# Antibody Fv replacements against a Siphonobacter Fur family transcriptional regulator

The target was a Fur family transcriptional regulator from Siphonobacter.

Target sequence: MMYKTESKDSKDTLSITERIRAYGTRHGIRHSPKRNAVAMVLEKATRAMDAEQVWLQLKQERVRISIGAVYLSLNWLVKAQLAQKKIREDRKAVFERM

Starting Fv, with heavy (HC) and light (LC) chains each numbered sequentially: VH: QVQLQESGPGLVKPSETLSLTCTVSGFSVSGNYWHWVRQAPGKGLEWLGVISYTGNPNYNTPFTSRLTISVDTSKNQFSLKLSSVTAADTAVYYCARARFMAFDHWGQGTLVTVSS VL: EIVLTQSPDFQSVTPKEKVTITCRASQSVDDDLHWYQQKPDQSPKLLIKHTSILDSGIPSRFSGSGSGTDFTLTINSLEAEDAATYYCQQSDTPPYTFGQGTKLEIK

All structures and outcomes were computed rather than measured, each effect reflecting a model's assessment of the predicted interface.

## Trial 1: HC phenylalanine 100 to valine

HC Phe100, in CDR-H3, lay against the target's Ala51, Glu52, Trp55, Ile67 and Tyr71, with a backbone hydrogen bond to Glu52. With valine, the design was predicted to bind far worse. It could not be placed reliably, probably because a short, branched side chain cannot cover this largely hydrophobic patch.

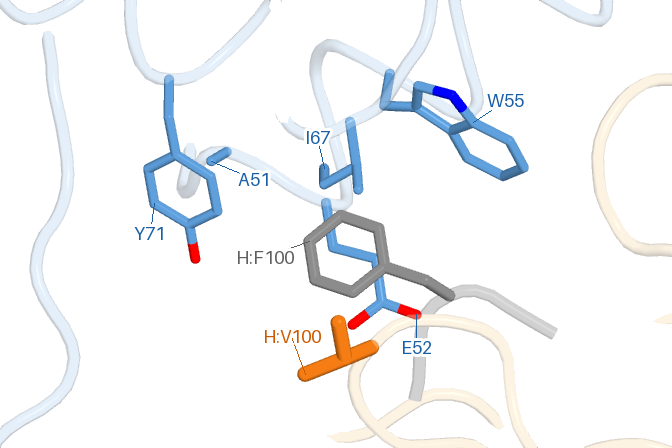
HC phenylalanine 100 (gray) to valine (orange), with target Ala51, Glu52, Trp55, Ile67 and Tyr71 (blue). Each close-up shows one of several predicted models, with close polar atoms joined by dashes; the text counts only contacts that most of the models share.

## Trial 2: HC tyrosine 33 to proline

Proline replaced HC Tyr33, a CDR-H1 residue resting on the target's helical Glu52 and Leu56. The variant ranked far worse than the start. No dependable binding geometry emerged; proline removed the aromatic ring and may also have distorted the backbone.

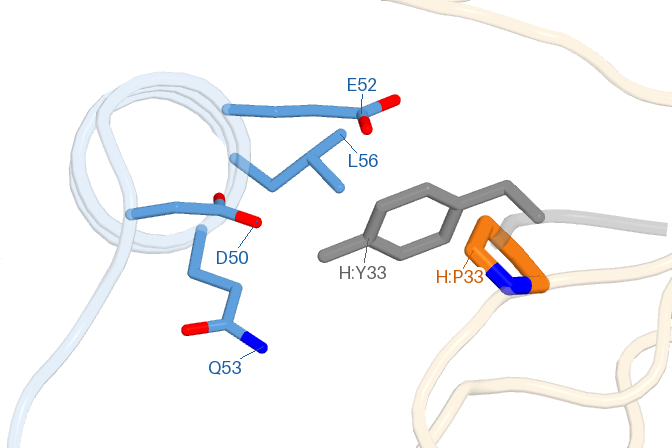
HC tyrosine 33 to proline, with target Asp50, Glu52, Gln53 and Leu56.

## Trial 3: HC methionine 101 to tyrosine

In CDR-H3, HC Met101 contacted target Trp55 and Leu56. Its replacement by tyrosine was predicted to be strongly deleterious. The complex became uncertain, perhaps because a rigid ring could not fit where flexible methionine had.

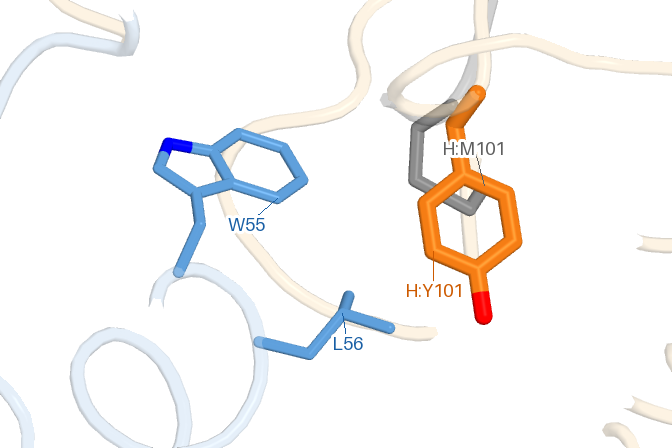
HC methionine 101 to tyrosine, with target Trp55 and Leu56.

## Trial 4: HC arginine 99 to leucine

HC Arg99, also in CDR-H3, formed a salt bridge with target Glu52. Predicted affinity decreased with leucine, which only grazed that glutamate. A nonpolar side chain presumably suited the acidic neighbor less than a positive one did.

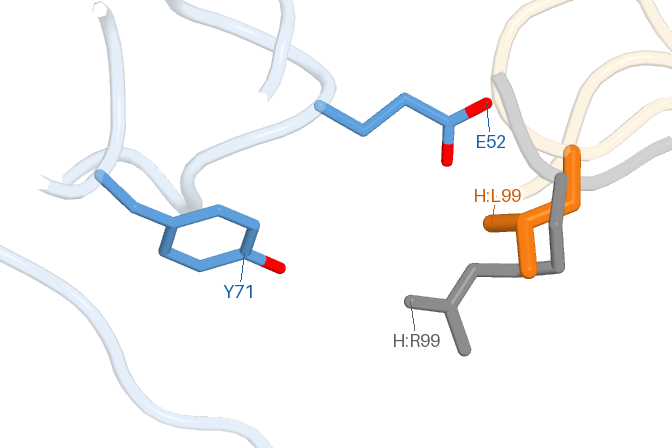
HC arginine 99 to leucine, with target Glu52 and Tyr71.

## Trial 5: HC glycine 31 to methionine, HC arginine 99 to serine, LC aspartate 32 to tyrosine

HC Gly31 (CDR-H1) made a backbone hydrogen bond to target Lys92, while HC Arg99 and LC Asp32 (CDR-L1) formed salt bridges with target Glu52 and Lys59, respectively. By the model, the triple variant was far less likely to bind, so the starting design remained the current lead. No reliable complex was obtained. Losing both charge pairs may have contributed, but no replacement could be blamed individually.

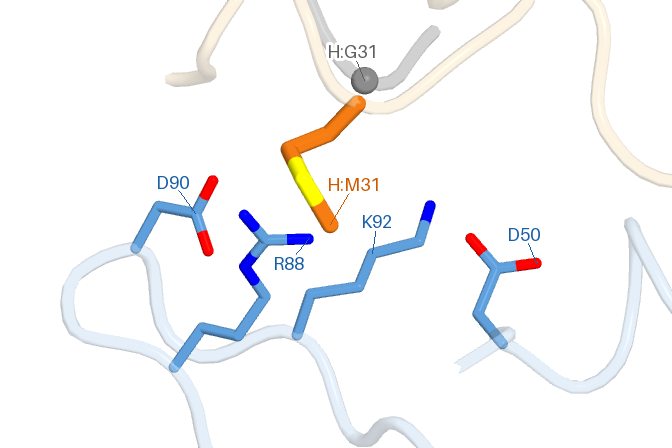
HC glycine 31 to methionine, with target Asp50, Arg88, Asp90 and Lys92.

## Trial 6: HC serine 52 to arginine

HC Ser52, in CDR-H2, had no consistent contact with the target. The arginine variant was predicted to bind better and became the current lead. The arginine found no stable partner in this structure either. Elsewhere, HC Arg99 settled against target Glu52 and approached the like-charged Lys92, while LC Asp92 lost its salt bridge to target Arg64. These shifts did not readily explain the gain.

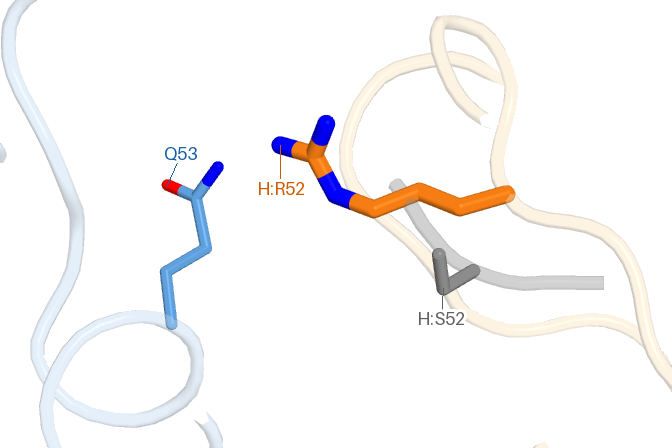
HC serine 52 to arginine, with target Gln53.

## Trial 7: HC arginine 52 to tyrosine, LC aspartate 30 to glutamate, LC histidine 50 to valine

In the current lead, HC Arg52 lacked a steady partner, LC Asp30 (CDR-L1) brushed target Arg64, and LC His50 (CDR-L2) leaned on target Trp55 and Ile67. Together the replacements ranked far worse. The binding geometry was unresolved; loss of the histidine's packing was one possible cause, untested alone.

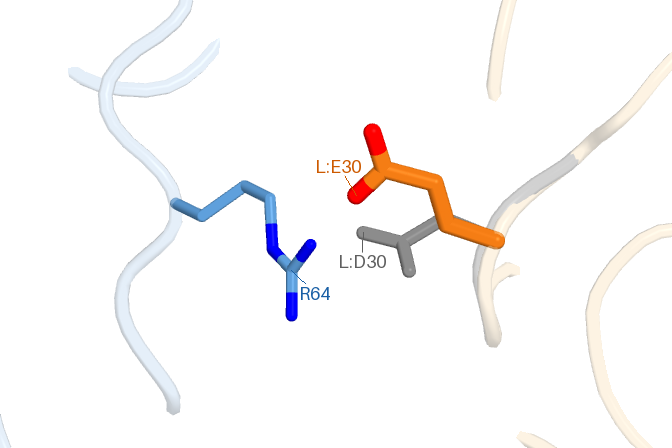
LC aspartate 30 to glutamate, laid onto the earlier design's pose, with target Arg64.

## Trial 8: LC isoleucine 53 to threonine

LC Ile53, in CDR-L2, made no lasting target contact. Threonine was predicted to be neutral and was not kept. It too stayed unengaged, which probably explained the tolerance, although HC Arg99 lost its packing against target Glu52.

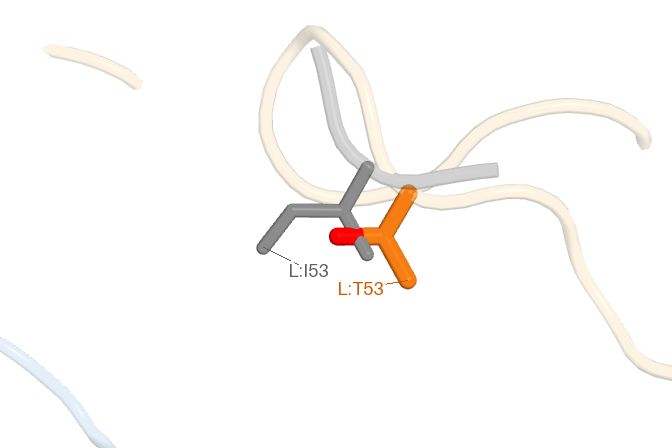
LC isoleucine 53 to threonine, with no target residue near enough to draw.

## Trial 9: HC alanine 98 to serine

HC Ala98, in CDR-H3, made only glancing contact with target Glu52. Predicted affinity increased with serine, which was carried forward. The contact remained marginal, and HC Arg99 lost its packing against the same glutamate. The added hydroxyl may have influenced the loop's shape, but the contacts offered no explanation.

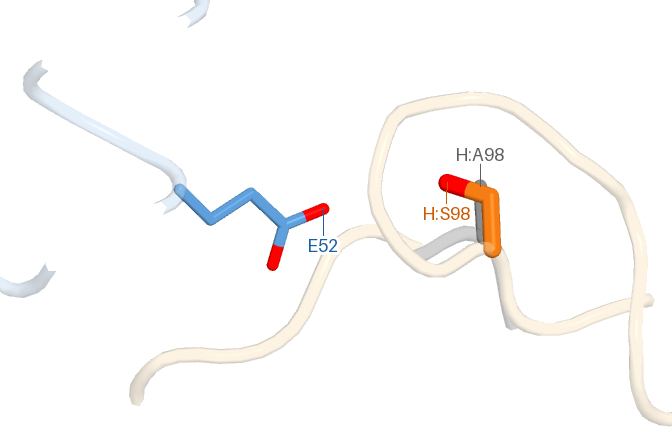
HC alanine 98 to serine, with target Glu52.

## Trial 10: HC tyrosine 53 to aspartate

HC Tyr53, in CDR-H2, had touched target Gln53 at the start but had no regular partner in the current lead. Aspartate was predicted to be beneficial and was retained. It made no steady contact itself, while neighboring HC Arg52 now lay near the target's like-charged Lys92. Any benefit was probably indirect, perhaps through loop position or local charge balance.

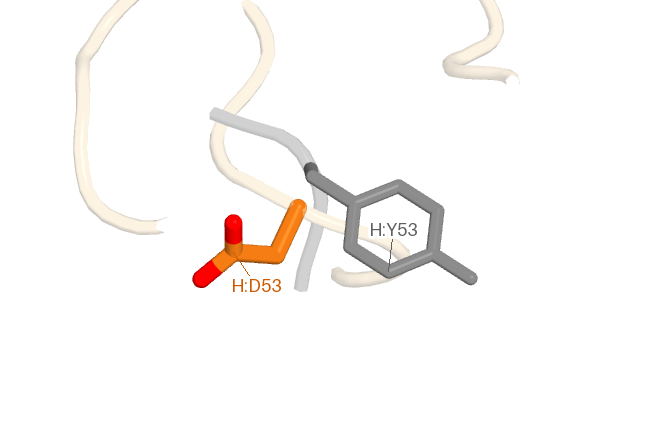
HC tyrosine 53 to aspartate, with no target residue near enough to draw.

## Trial 11: HC tyrosine 33 to leucine, HC serine 98 to asparagine, LC aspartate 92 to asparagine

HC Tyr33 lay on target Glu52 and Leu56, HC Ser98 skimmed that glutamate, and LC Asp92 (CDR-L3) formed salt bridges with target Lys59 and Arg62. The combination was predicted to bind far worse than the current lead. It could not be positioned with confidence. Removing both a ring and a charge was a plausible cause, although the effects could not be separated.

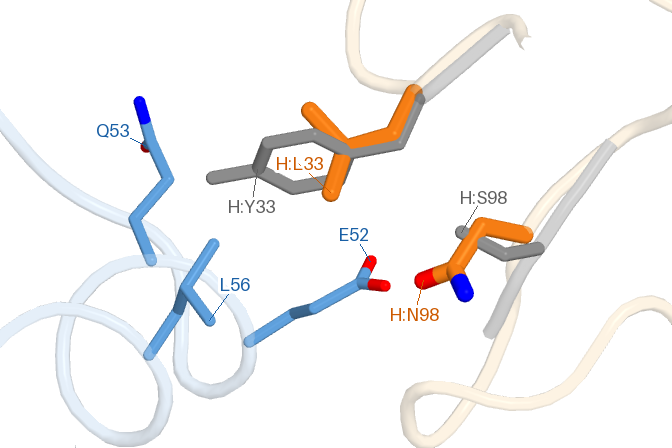
HC tyrosine 33 to leucine and HC serine 98 to asparagine, laid onto the earlier design's pose, with target Glu52, Gln53 and Leu56.

## Trial 12: HC arginine 52 to serine

By this stage HC Arg52 formed a salt bridge with target Asp50 and both touched and hydrogen-bonded to target Gln53, despite the target's nearby Arg88 and Lys92. Restoring serine decreased predicted affinity. Serine kept none of these contacts, suggesting that the benefit of arginine's reach and charge outweighed any repulsion.

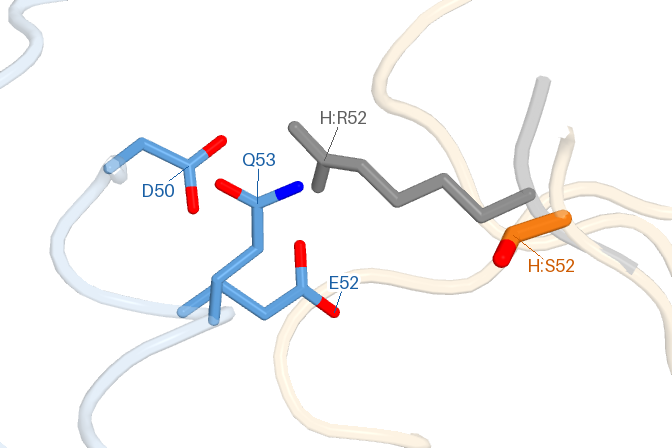
HC arginine 52 to serine, with target Asp50, Glu52 and Gln53.

## Trial 13: HC arginine 52 to tyrosine

The same HC Arg52, engaging target Asp50 and Gln53, was next replaced by tyrosine alone. This variant ranked worse than the current lead. Tyrosine contacted target Met2 and Gln53 and hydrogen-bonded to the latter, but could not form the salt bridge. Bulk and hydrogen bonding apparently did not substitute for charge.

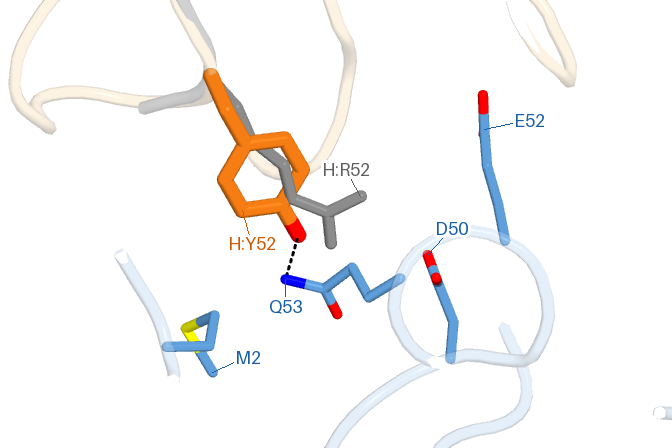
HC arginine 52 to tyrosine, with target Met2, Asp50, Glu52 and Gln53.

## Trial 14: HC tyrosine 33 to glutamate

Glutamate replaced HC Tyr33, whose ring still covered target Glu52 and Leu56. The model judged binding far less likely. The new side chain scarcely reached target Leu56, and HC Arg52 lost its hold on target Asp50 and Gln53, although HC Arg99 regained packing against target Glu52. The ring probably supported the surrounding interface, and a negative charge may have been unwelcome beside the target's acidic residues.

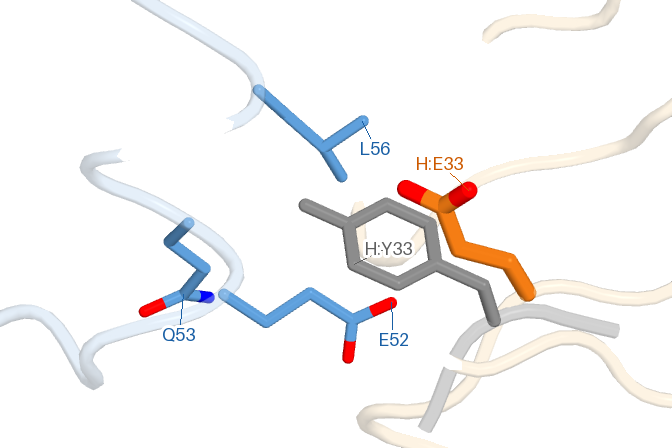
HC tyrosine 33 to glutamate, with target Glu52, Gln53 and Leu56.

## Trial 15: HC threonine 54 to glycine, HC glycine 55 to glutamate, HC phenylalanine 103 to leucine

HC Thr54 and HC Gly55 (CDR-H2) and HC Phe103 (CDR-H3) all lacked persistent target contacts. The triple variant ranked better and became the current lead. HC Glu55 formed a hydrogen bond with target Gln53, while the other two positions remained unengaged. Pairing a carboxylate with that amide may have helped, but no variant isolated its contribution.

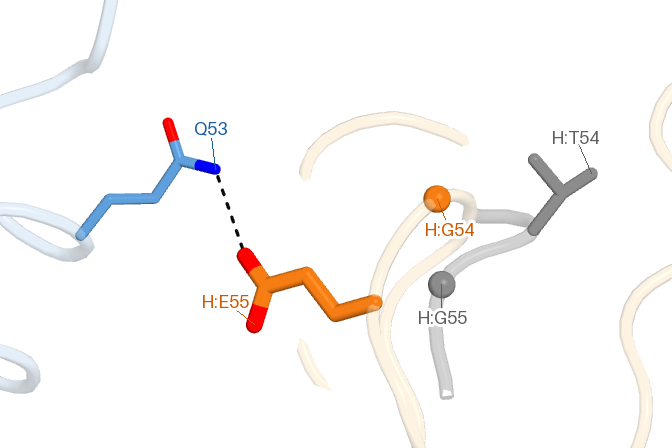
HC glycine 55 to glutamate and HC threonine 54 to glycine, with target Gln53.

## Trial 16: HC arginine 99 to lysine

HC Arg99 still formed its salt bridge with target Glu52. Lysine left predicted affinity essentially unchanged, and arginine was kept. The lysine lacked the bridge and sat near the target's like-charged Lys92. Set beside the leucine result, this suggested that positive charge mattered more than the particular bridge.

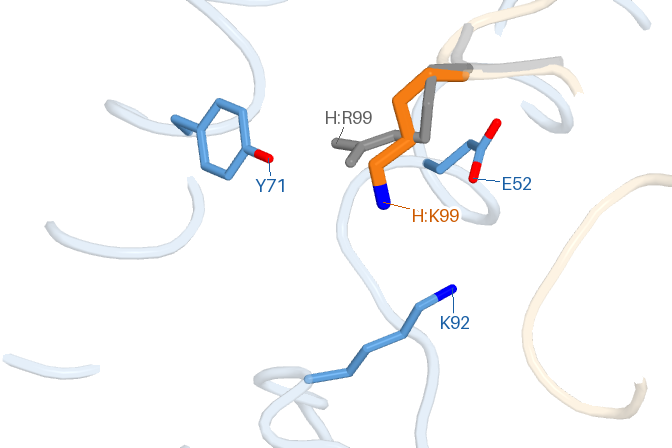
HC arginine 99 to lysine, with target Glu52, Tyr71 and Lys92.

## The final design and the target's preferences

The design from trial 15 was best overall, ranking far better than the start, with a confidently predicted interface. Its replacements were all in the HC: serine 52 to arginine, tyrosine 53 to aspartate, threonine 54 to glycine, glycine 55 to glutamate, alanine 98 to serine and phenylalanine 103 to leucine.

Final Fv: VH: QVQLQESGPGLVKPSETLSLTCTVSGFSVSGNYWHWVRQAPGKGLEWLGVIRDGENPNYNTPFTSRLTISVDTSKNQFSLKLSSVTAADTAVYYCARSRFMALDHWGQGTLVTVSS VL: EIVLTQSPDFQSVTPKEKVTITCRASQSVDDDLHWYQQKPDQSPKLLIKHTSILDSGIPSRFSGSGSGTDFTLTINSLEAEDAATYYCQQSDTPPYTFGQGTKLEIK

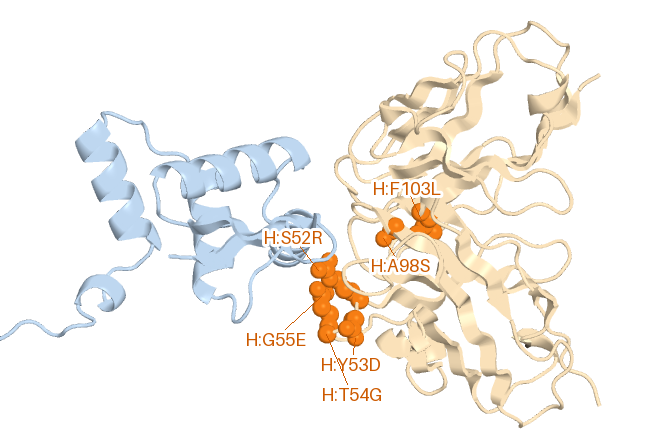
The final complex, with the target pale blue, the binder pale orange and side chains differing from the start as orange spheres.

The predictions favored aromatic rings at HC 33 and HC 100 and a flexible hydrophobic side chain at HC 101, together covering target Glu52, Trp55, Leu56, Ile67 and Tyr71. Around this core they favored a positive residue at HC 99 and arginine at HC 52, reaching target Asp50 and Gln53. Aspartate at HC 53 and serine at HC 98 were preferred for unclear reasons, and a hydrogen-bond acceptor at HC 55 possibly helped.

The modelled interface also used acidic LC Asp32 and LC Asp92 against target Lys59, with LC Asp92 and LC Thr93 reaching target Arg62. LC His50 lay against target Trp55 and Ile67, and HC Gly31 kept its backbone hydrogen bond to target Lys92. None of these positions was tested alone.

The predictions disfavored valine at HC 100, proline or glutamate at HC 33, tyrosine at HC 101, and the uncharged replacements tried at HC 52 and HC 99. Overall, they favored preserving the core and varying positions that made little or no contact with the target.